Designing a minibinder against a Chloroflexota transcriptional repressor

A proline in one of the target's helices marks this site, with leucines nearby and arginines around the edges. The target is a transcriptional repressor from Chloroflexota, or possibly one domain of it, and the binder is a 92-residue helical minibinder.

Target sequence: MSCEATTIAIVKNTGHRMTPQRLLILSAIRHANGHVTVSQIGSRVRESYPTIDVSTVYRNLTTLRDLRLVSETRIDGGESQYEWIDQDKHHHIICRNCSAIVQIDDTYLESLAQSLMKDYDFTLDTDHFTIHGVCATCLK

Starting binder sequence: NKEKRRRAIRDLLEEVQFLMNVADEEKEKKEKGTSDKKLLKKVRKKYKKAKKKAKKYLKKFKKNPEDRELIKELIELMDDAIETVDELLDLN

Co-folded model of the target and the binder:
């Protein structure tokens, strides 16, 4: 857990206002191991805030995604999944057949970023990256 | 004991959300010149009471790091909210 900047300070610096419901939604996502679905977020939030509407959860997830505090990964045919964006950048490969999600090391994108700067004078935005393909299991 | 902790956190979250809603309505009314100064002072007092309660929960819930983190963030939120109320009162 990073102690250097609070979540409230981050949200405030973007011109948005933190609310108790938003804190609870972020807490549910931040303390999950990996990705969580909207259903899982709602279930965990309702343990502490049983009167929260589903629409409030969705609106907050949209805001948090737009603020880049959470990332959204849409899986074909399935419910969107969310992950906390922390100080360590995380990038994902997703199998389009079985929807398996694997976090990959930042170093893979660092090499791409260096090549793009060198060859095209282009600064790659690497704060979150998702790459789709087919896993070895599904190719068998 | 787990149930008492969850109820305490629930009550605190709901109280802070309610106070924030009241303060938001008064901020909107201030933009129209109709803000209720006495209500804002009452909201500020209730924030301070809720913050004191939250600090007591931090001492009580030493073995629950996720709950403690949430309570610490909620205290910071209340501090920011009190500053906002103070600004509304100074501009009235």
């Amino acid at each position: 857990m990073s102690c250097e900047a609070t979540t409230i300070a981050i949200v405030k610096n973007t011109g948005h206002r933190m609310t108790p419901q938003r804190l609870l939604i972020l807490s549910a996502i931040r303390h999950a191991n990996g990705h969580v679905t909207v259903s899982q977020i709602g279930s965990r939030v309702r343990e502490s805030y049983p009167t929260i509407d589903v629409s409030t959860v969705y609106r907050n997830l949209t805001t948090l995604r737009d603020l880049r505090l959470v990332s959204e990964t849409r899986i074909d045919g399935g419910e969107s999944q969310y992950e906390w964006i922390d100080q360590d950048k995380h990038h994902h490969i997703i199998c389009r057949n079985c929807s398996a999600i694997v976090q990959i090391d930042d170093t893979y994108l660092e090499s791409l970023a260096q090549s793009l700067m060198k060859d095209y004078d282009f600064t790659l935005d690497t704060d979150h990256f998702t790459i789709h393909g087919v896993c070895a299991t599904c190719l068998k | 004991n787990k149930e008492k902790r969850r109820r305490a956190i629930r009550d605190l979250l709901e109280e802070v959300q309610f106070l924030m809603n009241v303060a938001d309505e008064e901020k909107e009314k201030k933009e129209k010149g109709t803000s209720d100064k006495k209500l804002l002072k009452k909201v500020r007092k209730k924030y301070k009471k809720a913050k004191k309660k939250a600090k007591k929960y931090l001492k009580k819930f030493k073995k629950n790091p996720e709950d403690r983190e949430l309570i610490k963030e909620l205290i910071e939120l209340m501090d920011d909210a009190i500053e906002t109320v103070d600004e509304l009162l100074d501009l009235n």

The binder's first and third helices both reach that proline, target Pro20. Every edit is to the binder, and each mutant is made from and compared with the working design, the best so far. All structures and verdicts here come from computed predictions of the interface, and no affinity is measured.

Problem: What does p.Met20Tyr, in the binder's first helix, do to the starting design?

Solution: It is predicted to weaken binding, so methionine stays. Both side chains lie against target Arg17, Thr19 and Pro20. With tyrosine, binder Gln17 gains a hydrogen bond to the backbone of target Gln21, but binder Leu13 loses target Pro20 and Tyr49, and binder Leu74 also loses Pro20. The bulky ring may disturb the packing around the proline.

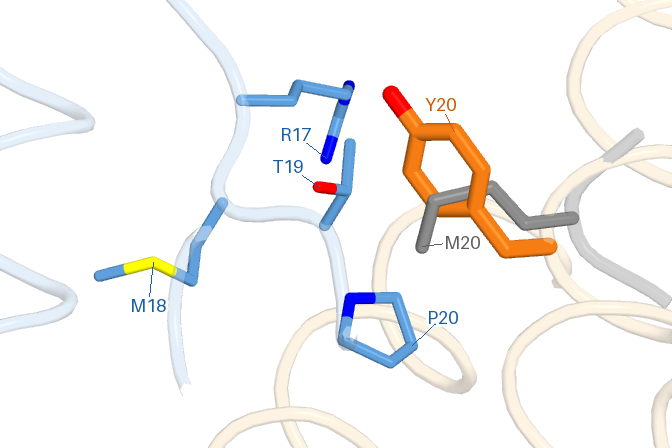
The edit p.Met20Tyr beside target Arg17, Thr19 and Pro20, with the old side chain gray, the new one orange and target residues blue. Only one of the repeated predictions is pictured each time, with dashes for its possible hydrogen bonds; some don't hold up in repeat predictions, and the text doesn't count them.

Problem: How does p.Glu73Trp, in the third helix, compare?

Solution: The score is about level, and the edit is not kept. Glutamate touches target Leu23 and forms a salt bridge with Arg30. Tryptophan gives up the bridge and spreads over target Glu4, Thr7, Leu23 and Leu26. Its broad surface may offset both that loss and a few neighbouring contacts that disappear.

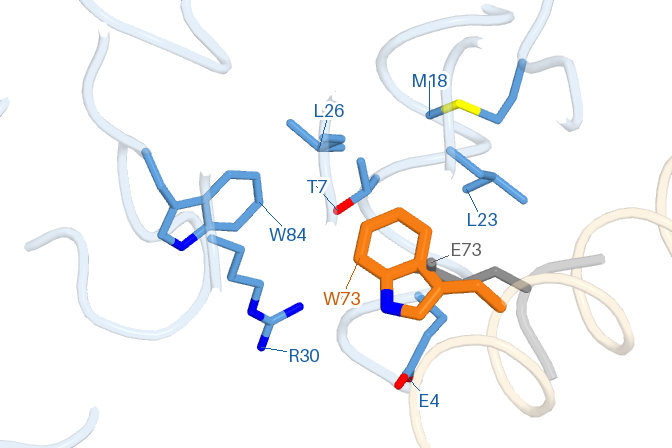
The edit p.Glu73Trp with target Glu4, Thr7, Leu23, Leu26 and Arg30.

Problem: What follows from p.Glu66Leu, earlier in the same helix?

Solution: Predicted binding is essentially unchanged, and glutamate remains. Leucine still rests against target His31 but cannot form the salt bridge to Arg44, which suggests that this charge pair contributes little.

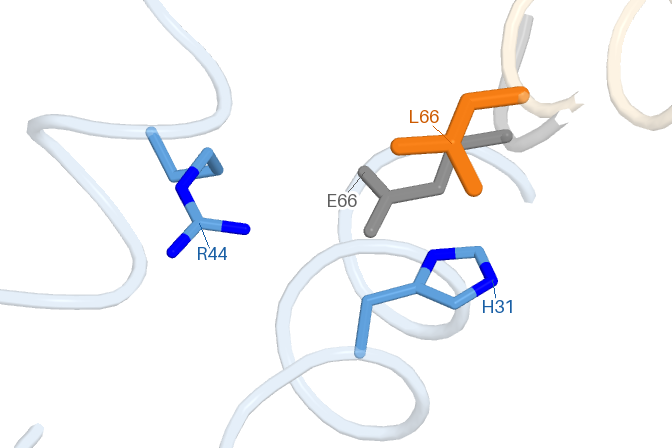
The edit p.Glu66Leu with target His31 and Arg44.

Problem: How does the first helix respond to p.Arg10Ala?

Solution: The mutant roughly ties with the working design and is set aside. Arginine reaches target Ser48 and Pro50, whereas alanine meets only Ser48. Neither the long side chain nor its charge appears necessary.

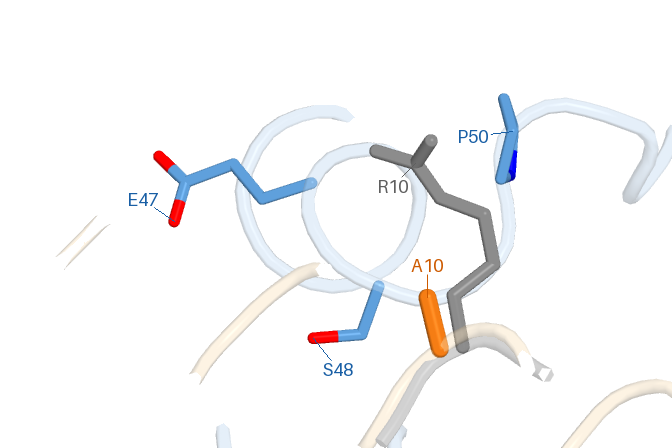
The edit p.Arg10Ala near target Glu47, Ser48 and Pro50.

Problem: What is the effect of p.Leu70Tyr, in the third helix?

Solution: This mutant is superior by the score and becomes the working design. Tyrosine keeps leucine's contacts with target Leu23 and Leu24 and adds a hydrogen bond to the backbone of target Pro20. A ring with a hydroxyl can serve both a nonpolar patch and a backbone carbonyl, which may help in this setting.

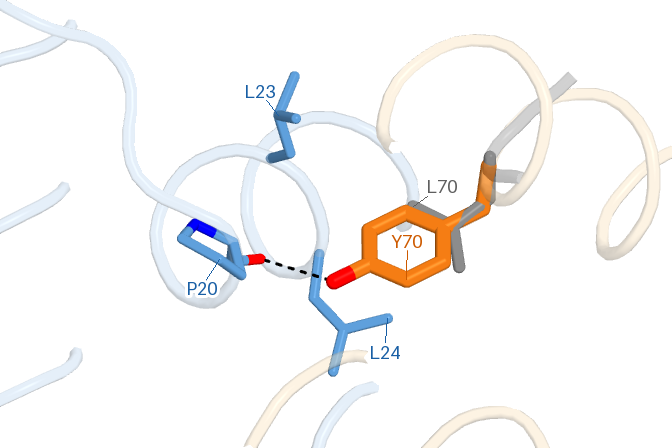
The edit p.Leu70Tyr with target Pro20, Leu23 and Leu24.

Problem: With Tyr70 in place, what does p.Leu13Ala do in the first helix?

Solution: The edit is predicted to weaken binding and is dropped. Leucine nestles among target Pro20, Gln21, Leu24 and Tyr49, while alanine only grazes Pro20 and Tyr49. Binder Met20 also loses touch with the proline. A methyl group is probably too small to fill this largely hydrophobic spot.

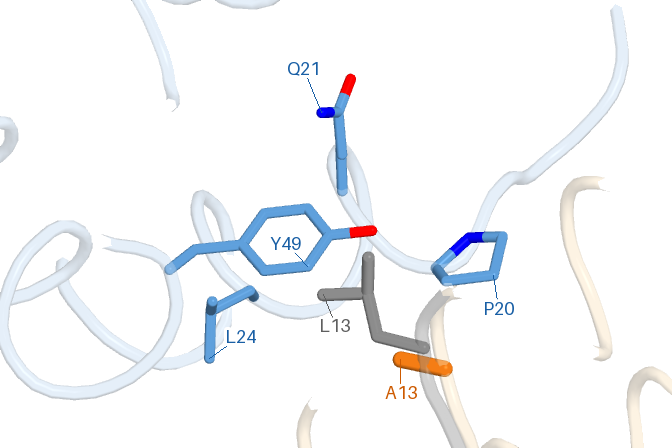
The edit p.Leu13Ala among target Pro20, Gln21, Leu24 and Tyr49.

Problem: How does the charge reversal p.Glu69Lys fare in the third helix?

Solution: It is far inferior by the score, so glutamate is retained. Glutamate forms a salt bridge with target Arg30 and a hydrogen bond with His31. Lysine loses both and pairs with target Glu4, yet its positive charge stays close to Arg30. Binder Leu13 also comes off target Leu24. Repulsion and the missing His31 bond are plausible causes.

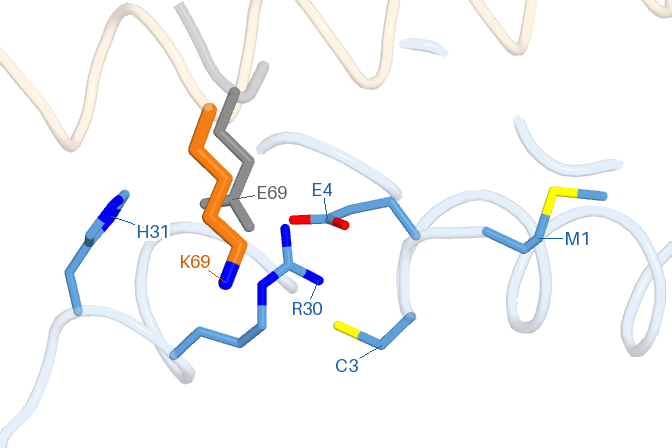
The edit p.Glu69Lys with target Glu4, Arg30 and His31.

Problem: What comes of p.Asp24Ser, in the first helix?

Solution: Binding is predicted to weaken, and the working design keeps its aspartate. That carboxylate forms a salt bridge with Arg17 in a target loop, whereas the neutral serine makes no lasting contact with the target. This charge pair therefore seems to matter.

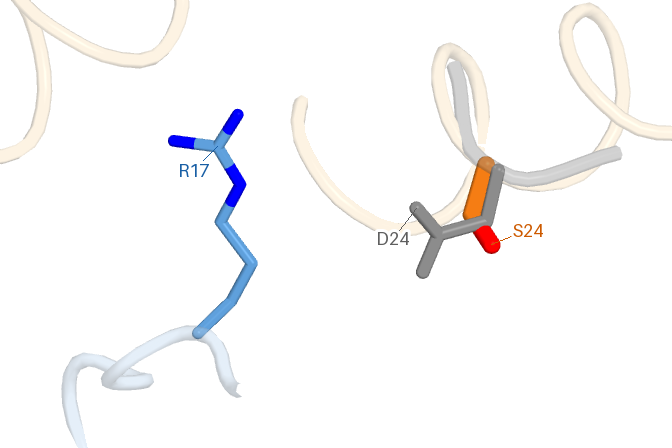
The edit p.Asp24Ser opposite target Arg17.

Problem: How does p.Glu73Ile perform in the third helix?

Solution: The mutant is inferior by a wide margin on the score and is discarded. Glutamate meets target Leu23 and Arg30, but with isoleucine the complex cannot be placed reliably, so its contacts are unknown. Tryptophan is tolerated here in the starting design, so lost charge alone is an unlikely explanation. Perhaps the compact, branched isoleucine supplies neither the salt bridge nor enough surface to replace it.

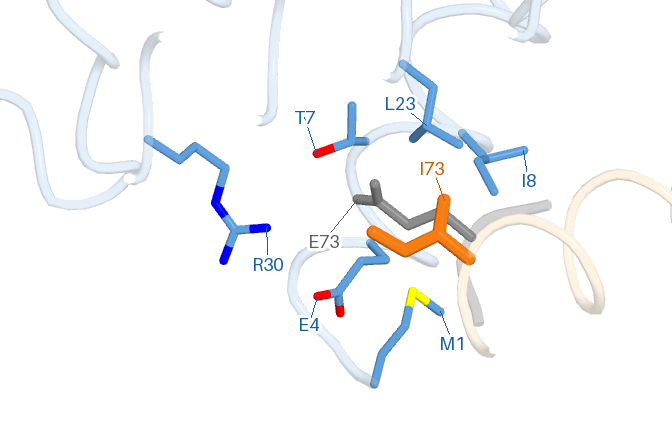
The edit p.Glu73Ile near target Glu4, Thr7, Leu23 and Arg30.

Problem: What happens with p.Leu74Ala, one position along?

Solution: A large weakening of binding is predicted, and leucine stays. It packs against target Pro20, while the alanine mutant yields no trustworthy bound arrangement to inspect. Leucine may be needed to cover the proline, to support the binder's own helices, or both.

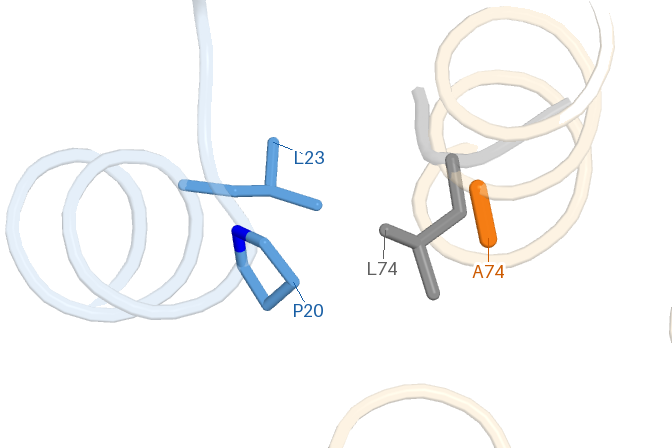
The edit p.Leu74Ala with target Pro20 and Leu23.

Problem: What does the shorter acid of p.Glu69Asp do in the third helix?

Solution: It makes little difference to the score and is not adopted. Aspartate loses the salt bridge to target Arg30, but keeps the hydrogen bond to His31 and packs against that residue. The bridge thus looks dispensable, and lysine's trouble more likely comes from its positive charge or the lost His31 bond.

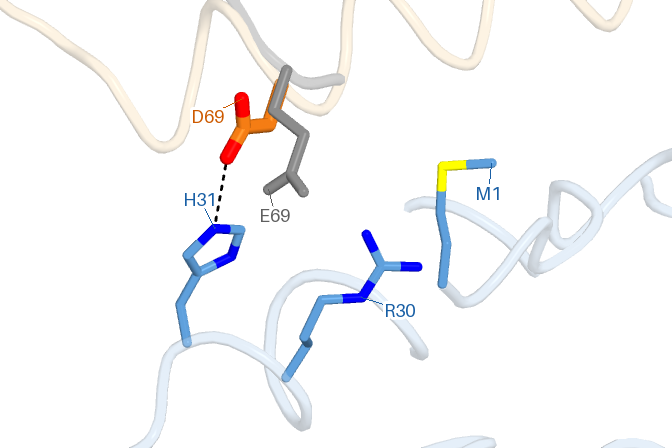
The edit p.Glu69Asp with target Arg30 and His31.

Problem: What is the result of p.Arg10Gly, in the first helix?

Solution: It is predicted to strengthen binding, and the working design now carries p.Arg10Gly + p.Leu70Tyr. Arginine here touches target Pro50, while glycine only brushes Ser48. The new contacts belong to binder Arg6, which hydrogen-bonds to target Ser48 through the backbone and lies against Arg44 despite their like charges. Alanine brings no gain in the starting design, so having no side chain at all may let this end of the helix settle differently, though the different backgrounds leave that uncertain.

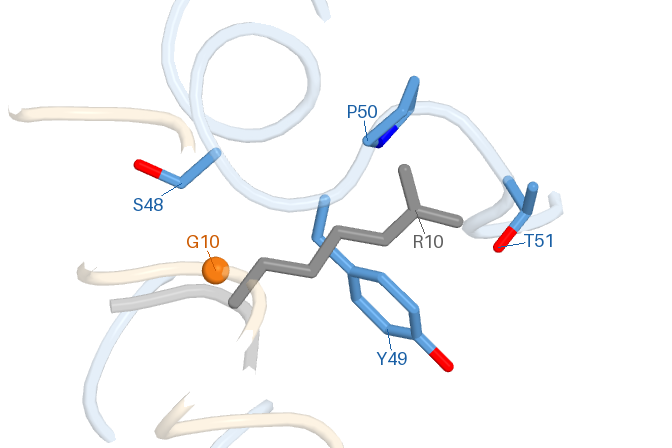
The edit p.Arg10Gly beside target Ser48, Tyr49 and Pro50.

Problem: On this background, how does p.Met20Gln compare in the first helix?

Solution: The two designs score about alike, and methionine is kept. Methionine touches target Arg17 and Pro20, whereas glutamine touches Arg17 and Thr19 and hydrogen-bonds to the backbone of Met18. Taken with the tyrosine result, this suggests that a slim, flexible shape matters more here than hydrophobicity.

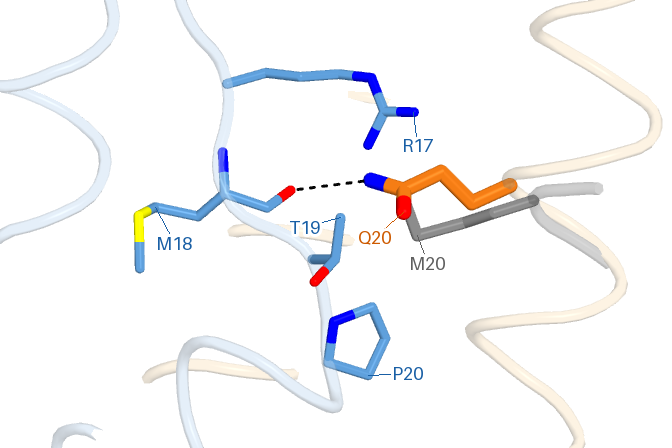
The edit p.Met20Gln with target Arg17, Met18, Thr19 and Pro20.

Problem: What does p.Arg6Lys change near the start of that helix?

Solution: Predicted binding holds roughly steady, so arginine remains. Lysine preserves the packing and salt bridge with target Glu47, but loses the Ser48 hydrogen bond and the like-charge contact with Arg44. Binder Asp67 also loses its bridge to target Arg44. Relief from repulsion may balance these losses, or the Glu47 pairing may be what counts.

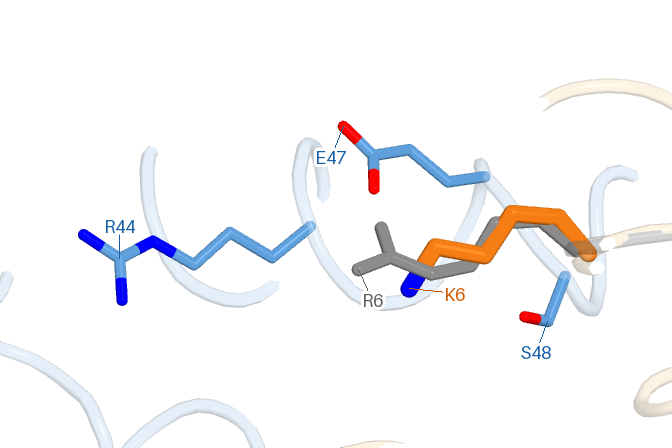
The edit p.Arg6Lys with target Arg44, Glu47 and Ser48.

Problem: How does p.Glu69Asp fare now that Gly10 is present?

Solution: Again the score hardly moves, and the edit is left out. Aspartate lets go of target Arg30, keeps the His31 hydrogen bond and sits near the like-charged Glu4. Binder Glu76 also loses its hold on target Thr6. The bond to His31 is what the tolerated acids consistently share.

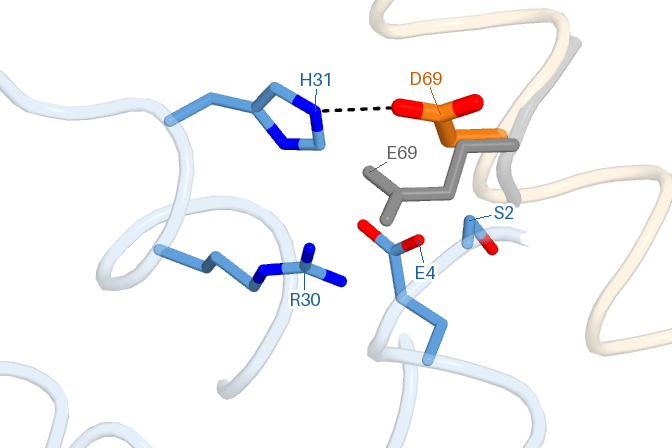
The edit p.Glu69Asp with target Glu4, Arg30 and His31.

Problem: What does the reversion p.Tyr70Leu do in the third helix?

Solution: It is about equal by the score, and tyrosine stays. Leucine keeps target Leu23 and Leu24 but loses the Pro20 hydrogen bond. Binder Glu14 gains a hydrogen bond to target Thr51 and binder Gln17 meets Gln21, while contacts with target Thr6 and Arg30 diminish. These shifts may compensate, and tyrosine's earlier advantage appears to depend on the background.

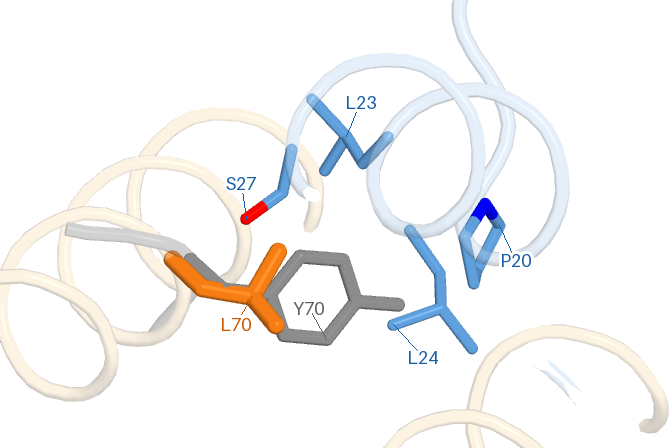
The edit p.Tyr70Leu with target Pro20, Leu23 and Leu24.

The best design overall carries p.Arg10Gly + p.Leu70Tyr. It is far superior to the start by the score, and its interface is predicted with confidence.

Final binder sequence: NKEKRRRAIGDLLEEVQFLMNVADEEKEKKEKGTSDKKLLKKVRKKYKKAKKKAKKYLKKFKKNPEDREYIKELIELMDDAIETVDELLDLN

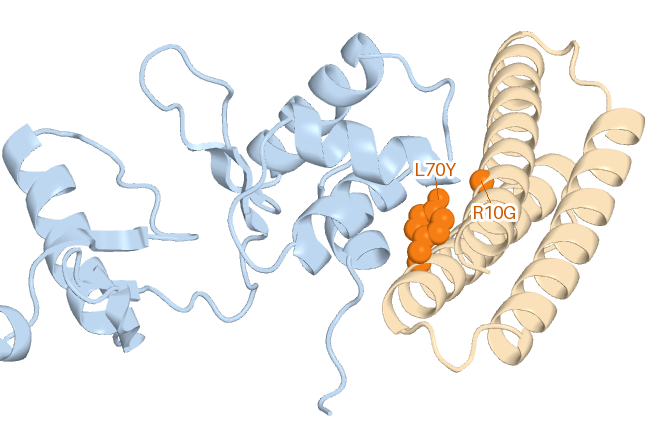
The whole final complex, with the target pale blue, the binder pale orange and the edited positions as orange spheres.

For this target, the predictions favor hydrophobic cover around Pro20, with leucine at binder positions 13 and 74 and no trimming to alanine. Binder position 70 suits tyrosine or leucine against target Leu23 and Leu24, with tyrosine ahead only before Gly10 is present. Binder position 20 takes a flexible methionine or glutamine better than a tyrosine ring.

Around that centre, the predictions favor aspartate at binder position 24 facing target Arg17, and an acid, not lysine, at position 69 beside target His31 and Arg30. Binder position 73 accepts glutamate or a broad tryptophan, but isoleucine is to be avoided. Glycine is favored at binder position 10, with arginine or lysine at position 6 facing target Glu47, while the charge at binder position 66 appears optional.